# Shaping a minibinder against a tail fiber assembly protein

The surface this binder covers on the Enterobacterales tail fiber assembly protein is a patchwork of strands and loops. Exposed backbone runs beside a few hydrophobic side chains, with arginines, aspartates and serines in the loops nearby. The binder is an 83-residue miniprotein that meets this surface with a helix, several strands and their connecting loops.

Target sequence: MTFKMSEQAQTIKIFNLRSDTNEFIGAGDAYIPPHTGLPANCTDIAPPDIPASHIAVFDAGTQTWSLREDHRSETVYDTTTGNQIYISAPGPLPENVTSVSPDGEYQKWDGKAWVKDEAAETAARLREAEGTKRRLLQMASGKIAPLQDAVDLGIATDDEKAQLDEWKKYRVLVNRVDTANPDWPDVPVSQ

Starting binder: GELEKQLEKAKYYYKEFKKHVTKQADKYEEDIDVVKEDGKVKLRTKLTVEQGAVEIEYDMEYEYNPELGHSIAYLYQTIRKRR

Backbone model:
């Protein structure tokens, strides 16, 4: 039944709409004074049954409902990147998503499950070891420079000479580390 | 009595409304207040829902007026971008 204005007050069942999306948000009753139209953001036309993961959206121009998929706030992951995808609008799920989270770093999707990406893990470990080697060589060089200056000027103490030898040995050992299978030497003891 | 029946009706409408607007929401907060004045009963609710790109504040007031023998319901919506 379509609403019509009346000389008499009416109490009618209405179906409320979210003001920005026109999606159904709940039924209610409206008191309609004489010579008065429907309240804003509602219709007197009942929505269809709404399945799981759907919303009903009302088109005021056609006076009809349509069902749309709604996956807002569902947690899904991009099977290419492993990153969580935030779903901000109604619509079908994006392609290439899964509800299963990657378990840790260096995972890849094989079509059914997340599996370890050995090549990516190996490359990352190599980059980390290379960074560590660079930092340790730089540190050792910084420790050696003033000690070497003291020796070169003939003013080094016996302790400074011993420290110089220890840091030079350390720098040699760090330089020899194989970054594919790192075994870092102990840092020299401070005096 | 009739006021109690109307309050229960208002609570039922709010529960169904809340169910609809929160089922696909990231989170929500609610505040519910019952006011009894001058032989009338009012249910006032504020439901703030985070969903999609927006935060929606729903302000509902359901009032039973025994002189008119019916209930009046108001629903206000404030929609803003999420932080």
């Amino acid at each position: 039944m379509t609403f019509k204005m009346s000389e008499q007050a009416q109490t009618i069942k209405i179906f409320n709409l979210r003001s920005d999306t026109n999606e159904f948000i709940g039924a209610g009753d409206a008191y309609i004074p004489p010579h008065t139209g429907l309240p804003a953001n509602c219709t007197d036309i009942a929505p269809p049954d709404i399945p799981a993961s759907h919303i009903a959206v009302f088109d005021a121009g056609t006076q009809t409902w349509s069902l749309r998929e709604d996956h807002r706030s569902e947690t899904v992951y991009d099977t290419t990147t492993g990153n969580q995808i935030y779903i901000s609008a109604p619509g079908p799920l994006p392609e290439n998503v899964t509800s299963v989270s990657p378990d840790g770093e260096y995972q890849k999707w094989d079509g059914k499950a997340w599996v370890k990406d050995e090549a990516a893990e190996t490359a990352a470990r190599l980059r980390e070891a290379e960074g560590t080697k660079r930092r340790l060589l730089q540190m050792a060089s910084g420790k050696i420079a003033p000690l070497q200056d003291a020796v070169d000027l003939g003013i080094a103490t016996d302790d400074e000479k011993a420290q110089l030898d220890e840091w030079k040995k350390y720098r040699v050992l760090v330089n020899r580390v194989d970054t594919a299978n790192p075994d870092w030497p102990d840092v020299p003891v401070s005096q | 009595g009739e006021l109690e029946k109307q309050l229960e009706k208002a609570k039922y409408y709010y529960k169904e409304f809340k169910k609809h607007v929160t089922k696909q929401a990231d989170k929500y907060e609610e505040d519910i207040d019952v006011v009894k004045e001058d032989g009338k009963v009012k249910l006032r609710t504020k439901l703030t829902v985070e969903q999609g790109a927006v935060e929606i504040e729903y302000d509902m007031e359901y009032e039973y007026n025994p002189e008119l023998g019916h209930s009046i319901a108001y629903l206000y919506q404030t929609i803003r971008k999420r932080r």

Each step makes one change to the running best, initially the starting binder, and is compared with it. All structures and effects on binding are computed, not measured.

## Step 1: A53V

A53V, in a binder loop, ranks far lower than the starting design. The alanine only grazes the target's S88, and with valine the prediction cannot place the binder reliably. So faint a contact does not explain the drop, though a branched side chain may fit this loop poorly.

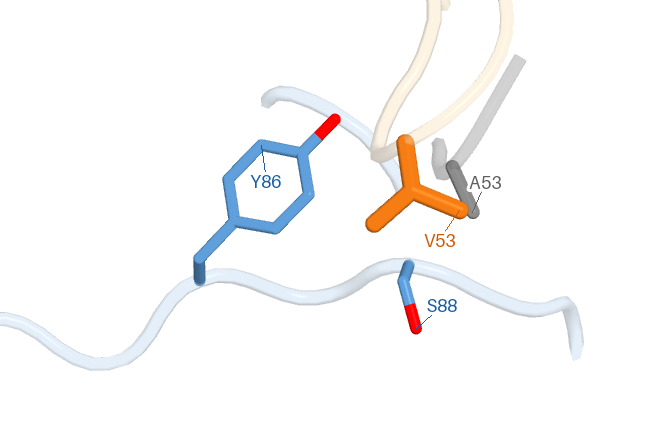
A53V overlaid on the earlier pose near target Y86 and S88, with the old side chain gray, the new one orange and target residues blue. Only one of the repeated predictions is pictured each time, with dashes for its possible hydrogen bonds; a bond that most other predictions lack is treated as absent in the text.

## Step 2: Q51T

On the binder's second strand, Q51T comes out far behind in the prediction. Glutamine hydrogen-bonds to the target's R18 and R72 and rests against the latter, while the threonine variant has no dependable binding position. Threonine is also polar, but probably too short to reach those arginines.

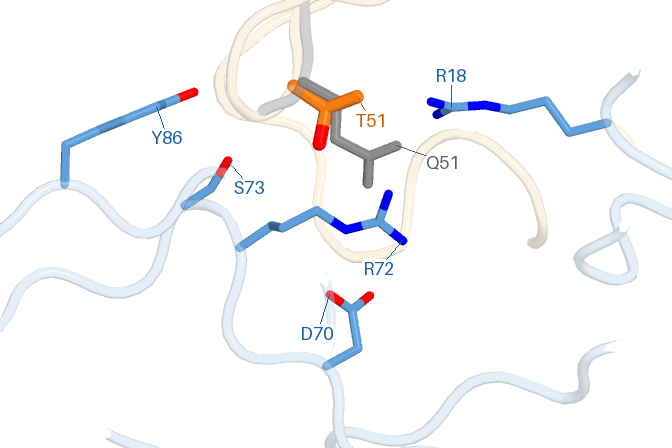
Q51T overlaid on the earlier pose, with target R18, R72 and Y86.

## Step 3: D26E

D26E lengthens an acidic side chain on the binder's first strand and ranks much lower. The aspartate hydrogen-bonds to target S73 and Y86, and its backbone also bonds to S73. With glutamate, no convincing complex emerges. Since the charge is the same, the extra length seems the likely problem.

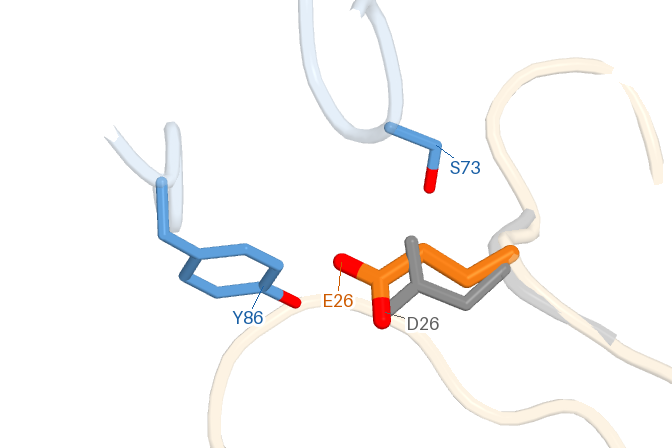
D26E overlaid on the earlier pose, with target S73 and Y86.

## Step 4: Q77L

The prediction puts Q77L, on the binder's fourth strand, far behind. Glutamine lies against target R18 and hydrogen-bonds to the backbone on either side, at L17 and S19. Leucine leaves the binder's placement uncertain. It has similar bulk but no polar tip, which suggests that those backbone bonds matter.

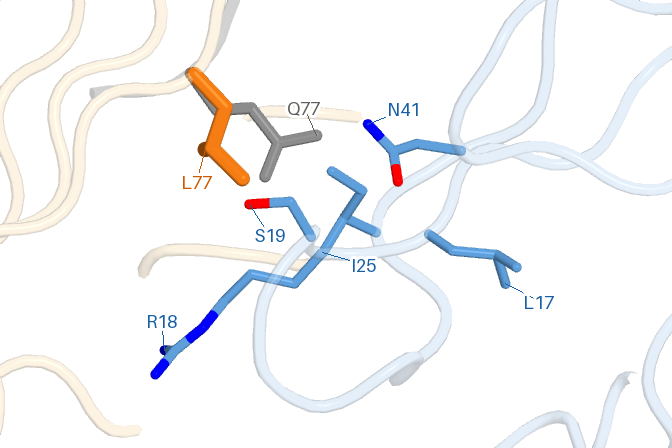
Q77L overlaid on the earlier pose, with target L17, R18 and S19.

## Step 5: Y13W

Y13W, in the binder's first helix, ranks far lower. Tyrosine just brushes target A27 and D29, and the tryptophan variant cannot be docked with confidence. Those light contacts explain little, although tryptophan both enlarges the ring system and removes a hydroxyl, and either could matter.

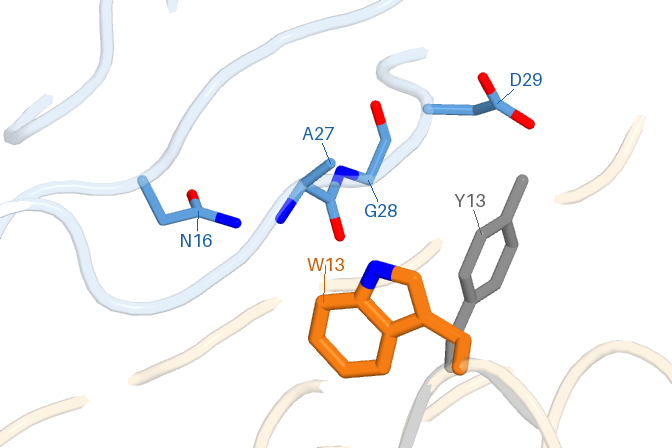
Y13W overlaid on the earlier pose, with target A27, G28 and D29.

## Step 6: G52D

G52D adds a charged side chain to a binder loop and comes out a long way behind. The glycine's backbone hydrogen-bonds to target Y86, whereas aspartate yields no reliable arrangement of the two proteins. Glycine allows backbone angles that strain other residues, and the loop may need that freedom.

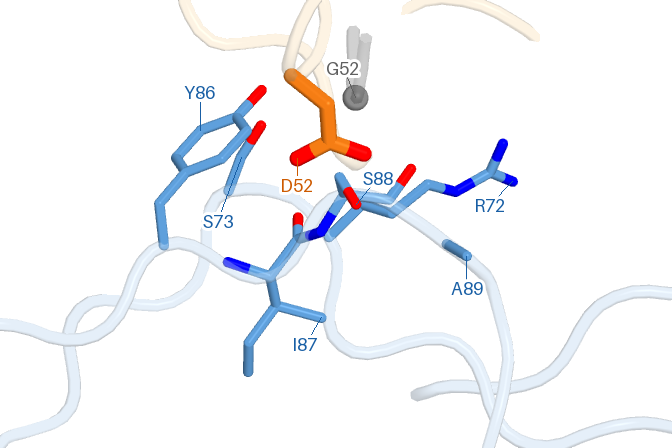
G52D overlaid on the earlier pose, with target R72, Y86 and S88.

## Step 7: Q51Y

With Q51Y on its second strand, the binder ranks much lower. Glutamine's hydrogen bonds to target R18 and R72 give way to a complex too uncertain to interpret. Threonine and tyrosine differ greatly in size, but perhaps neither can put an oxygen where the flexible glutamine does.

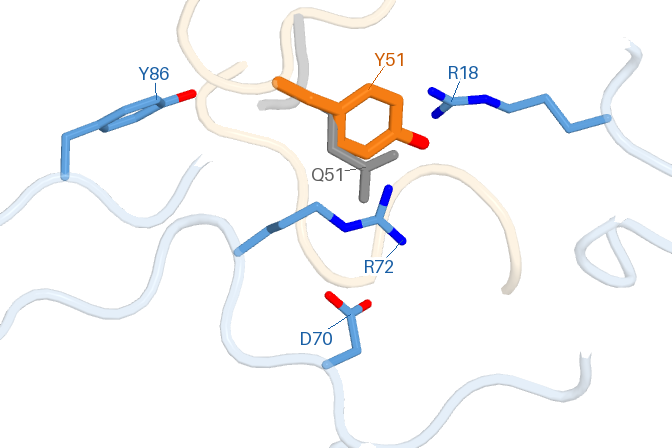
Q51Y overlaid on the earlier pose, with target R18, D70, R72 and Y86.

## Step 8: L75W

L75W, on the binder's fourth strand, falls far behind in the prediction. Leucine sits against target N16, and with tryptophan the binder finds no clear seat. The much larger, rigid side chain may not fit the space that leucine fills.

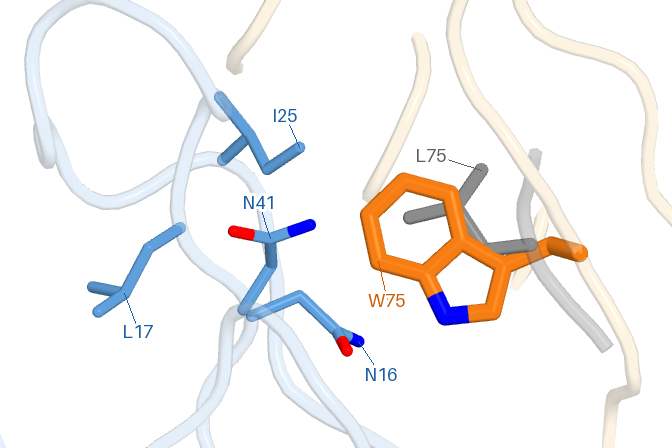
L75W overlaid on the earlier pose, with target N16, L17, I25 and N41.

## Step 9: Q24G

Q24G, in the loop after the binder's first helix, ranks higher and becomes the running best. Glutamine hydrogen-bonds to target E74 and the backbone of D70, while its own backbone bonds to S73. Glycine merely skims target R72 and S73.

Elsewhere, binder K23 gains a salt bridge to target D70. The hydrogen bonds from binder D26 to target S73 and from binder R82 to target Y86 disappear, as does the contact of binder Y58 with target I25. One reading is that a more flexible loop lets K23 reach its partner, and that the new arrangement outweighs the losses.

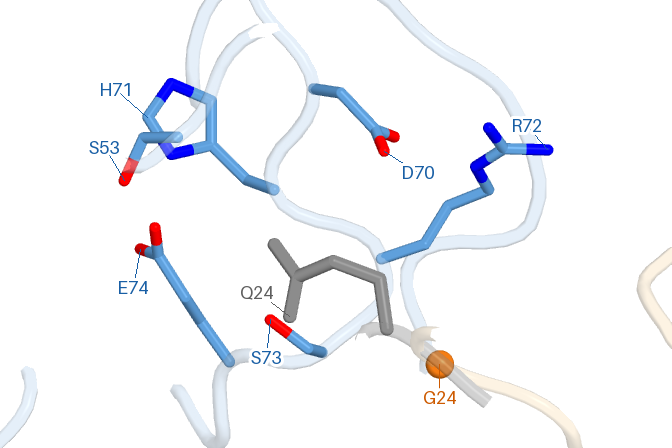
Q24G with target D70, R72, S73 and E74.

## Step 10: Q77V

Added to the Q24G design, Q77V ranks far lower. Here the strand's glutamine nestles against target R18 and S19 and still bonds to the backbone of L17 and S19. Valine gives no trustworthy pose. Like leucine, it has no side-chain group for those bonds, a plausible shared cause.

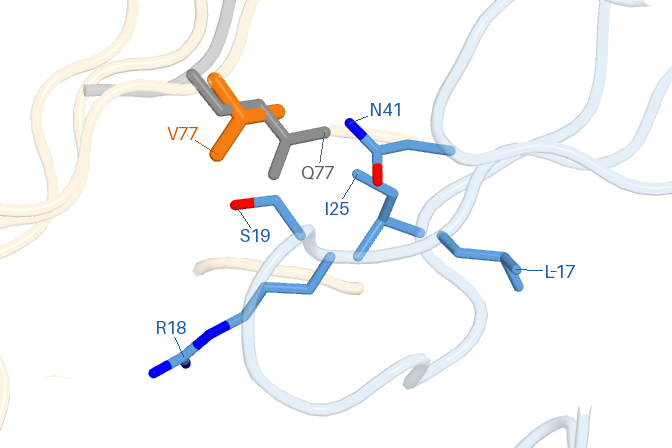
Q77V overlaid on the earlier pose, with target L17, R18 and S19.

## Step 11: Y13F

Y13F removes only a hydroxyl from the binder's helix and comes out far behind. Tyrosine lightly touches target A27 and D29, while phenylalanine keeps just the touch on A27. That is a small difference for so large a drop, but it suggests a role for the hydroxyl, perhaps as a partner for D29.

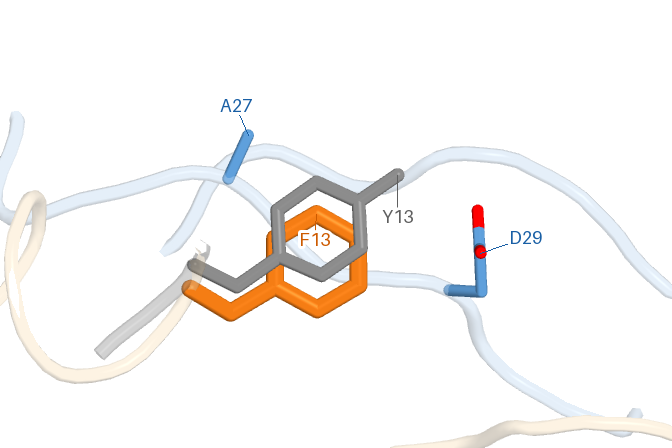
Y13F with target A27 and D29.

## Step 12: K23L

K23L, beside the new glycine in the binder's loop, ranks much lower. Lysine forms the salt bridge to target D70, hydrogen-bonds to the backbone of H54 and leans on S73. With leucine, the binding position is unresolved. Its side chain offers neither charge nor hydrogen bonds, so the loop probably loses an anchor.

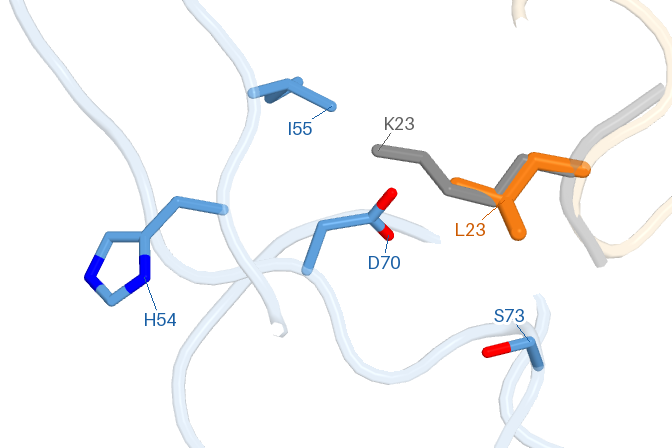
K23L with target H54, I55, D70 and S73.

## Step 13: S71Y

On the binder's fourth strand, S71Y comes out far behind the running best. The small serine fits against target A30, and tyrosine produces no credible docking. If the two proteins approach closely here, a large ring could hold them apart.

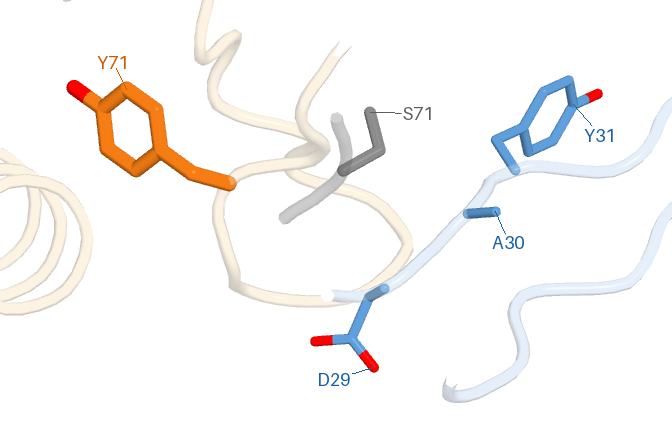
S71Y overlaid on the earlier pose, with target D29, A30 and Y31.

## Step 14: Y13I

The helix change Y13I ranks far lower. Tyrosine's glancing contacts with target A27 and D29 are replaced by an ill-defined complex. Isoleucine, phenylalanine and tryptophan are all hydrophobic and all lack the hydroxyl, which suggests that this position needs tyrosine's particular shape and polar tip.

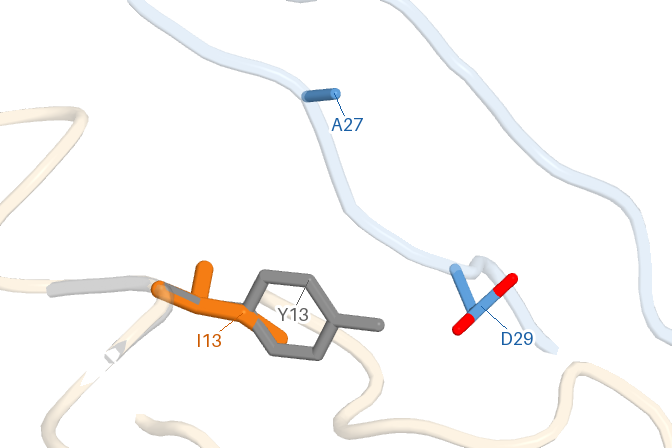
Y13I overlaid on the earlier pose, with target A27 and D29.

## Step 15: H20F

H20F, further along the binder's helix, lands far behind in the prediction. Histidine and phenylalanine both lie against target F24 and I25, so the contacts do not account for the result. Histidine's ring nitrogens may offer something that a pure hydrocarbon ring cannot, even beside hydrophobic residues.

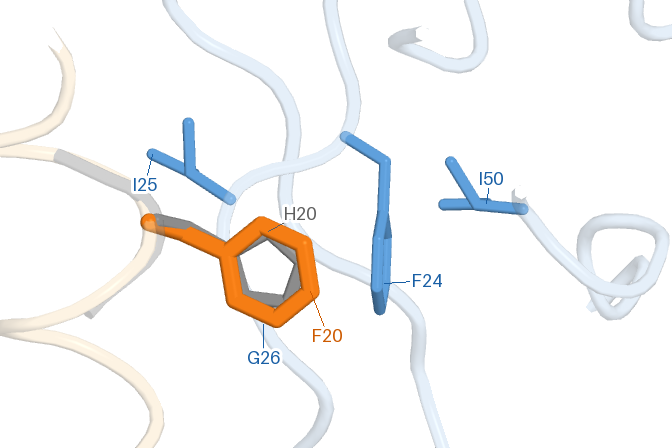
H20F with target F24, I25 and G26.

## Step 16: F17M

F17M, in the same helix, comes out ahead in the prediction and joins Q24G in the running best. Phenylalanine presses against target I25, whereas methionine hardly reaches it.

The gains appear at neighboring positions. Binder E16 now rests on target G26 and hydrogen-bonds to the backbone of A27, and binder H20 bonds to the backbone of target F24. Trading a rigid ring for a slimmer, flexible chain may let the helix settle more comfortably along this stretch of backbone.

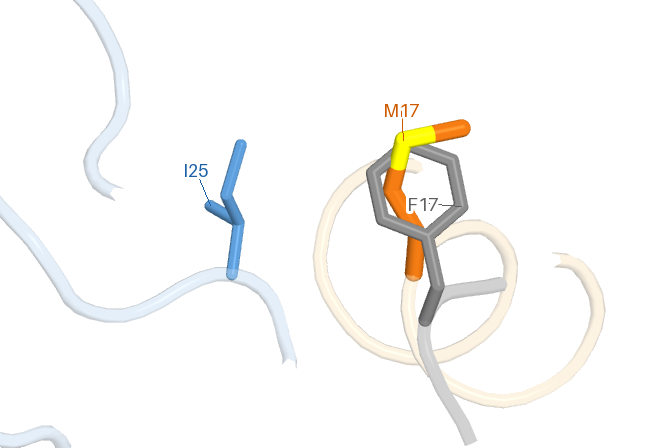
F17M with target I25.

## Step 17: Q77K

Q77K, made on the fourth strand of the Q24G+F17M design, ranks far lower. Glutamine bonds to the backbone of target L17 and S19 and lies along R18 and S19, while lysine leaves the complex in doubt. Its positive charge may be unwelcome beside R18, but the explanation that also covers leucine and valine is the missing amide, which can both donate and accept hydrogen bonds.

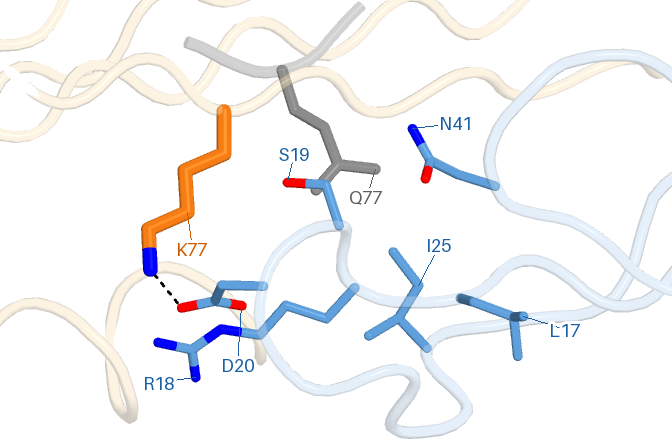
Q77K overlaid on the earlier pose, with target L17, R18, S19 and D20.

## The final design: Q24G+F17M

The best design overall carries Q24G+F17M and ranks far higher than the starting binder, with a confidently predicted interface.

Final binder: GELEKQLEKAKYYYKEMKKHVTKGADKYEEDIDVVKEDGKVKLRTKLTVEQGAVEIEYDMEYEYNPELGHSIAYLYQTIRKRR

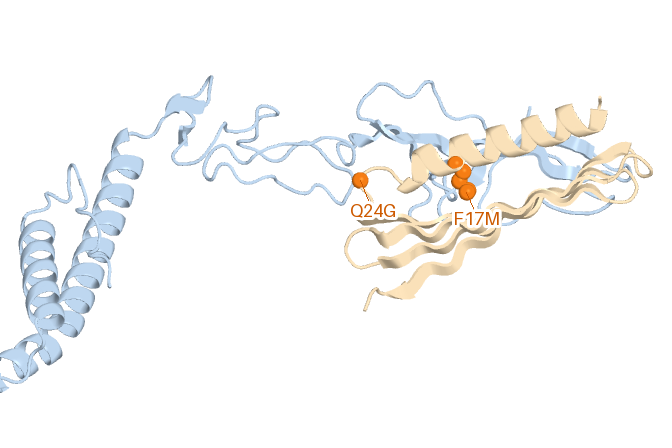
The whole final complex, with the target pale blue, the binder pale orange and the changes Q24G+F17M as orange spheres.

## What this target wants from a binder

The predictions favor polar side chains that meet the target's exposed backbone. The clearest case is binder Q77, whose amide bonds to target L17 and S19. On the binder's helix, H20 and E16 do similar work at target F24 and A27. Binder position 13 favors tyrosine, which in the final model lies along target A27, G28 and D29 and hydrogen-bonds to D29.

Charge and reach also appear to count. Binder K9 and K23 form salt bridges with target D29 and D70, respectively, although K23 also sits near the like charge of target R72. Binder position 26 favors the short aspartate for its bond to target Y86. Around these polar links, binder V21 and Y58 cover target I25, the Y58 contact having returned in the final model. Binder I56, H70, L75 and I79 rest on target R18, Y31, N16 and D20, respectively. Of these packing residues, only L75 is tested by a change.

The predictions also favor flexibility at particular binder positions, with glycine at 24 and methionine at 17 each giving up direct contact while neighbors gain it. They disfavor added bulk at binder G52, A53, S71 and L75, the tested replacements for Q51, and nonpolar substitutes for Y13, H20, K23 or Q77.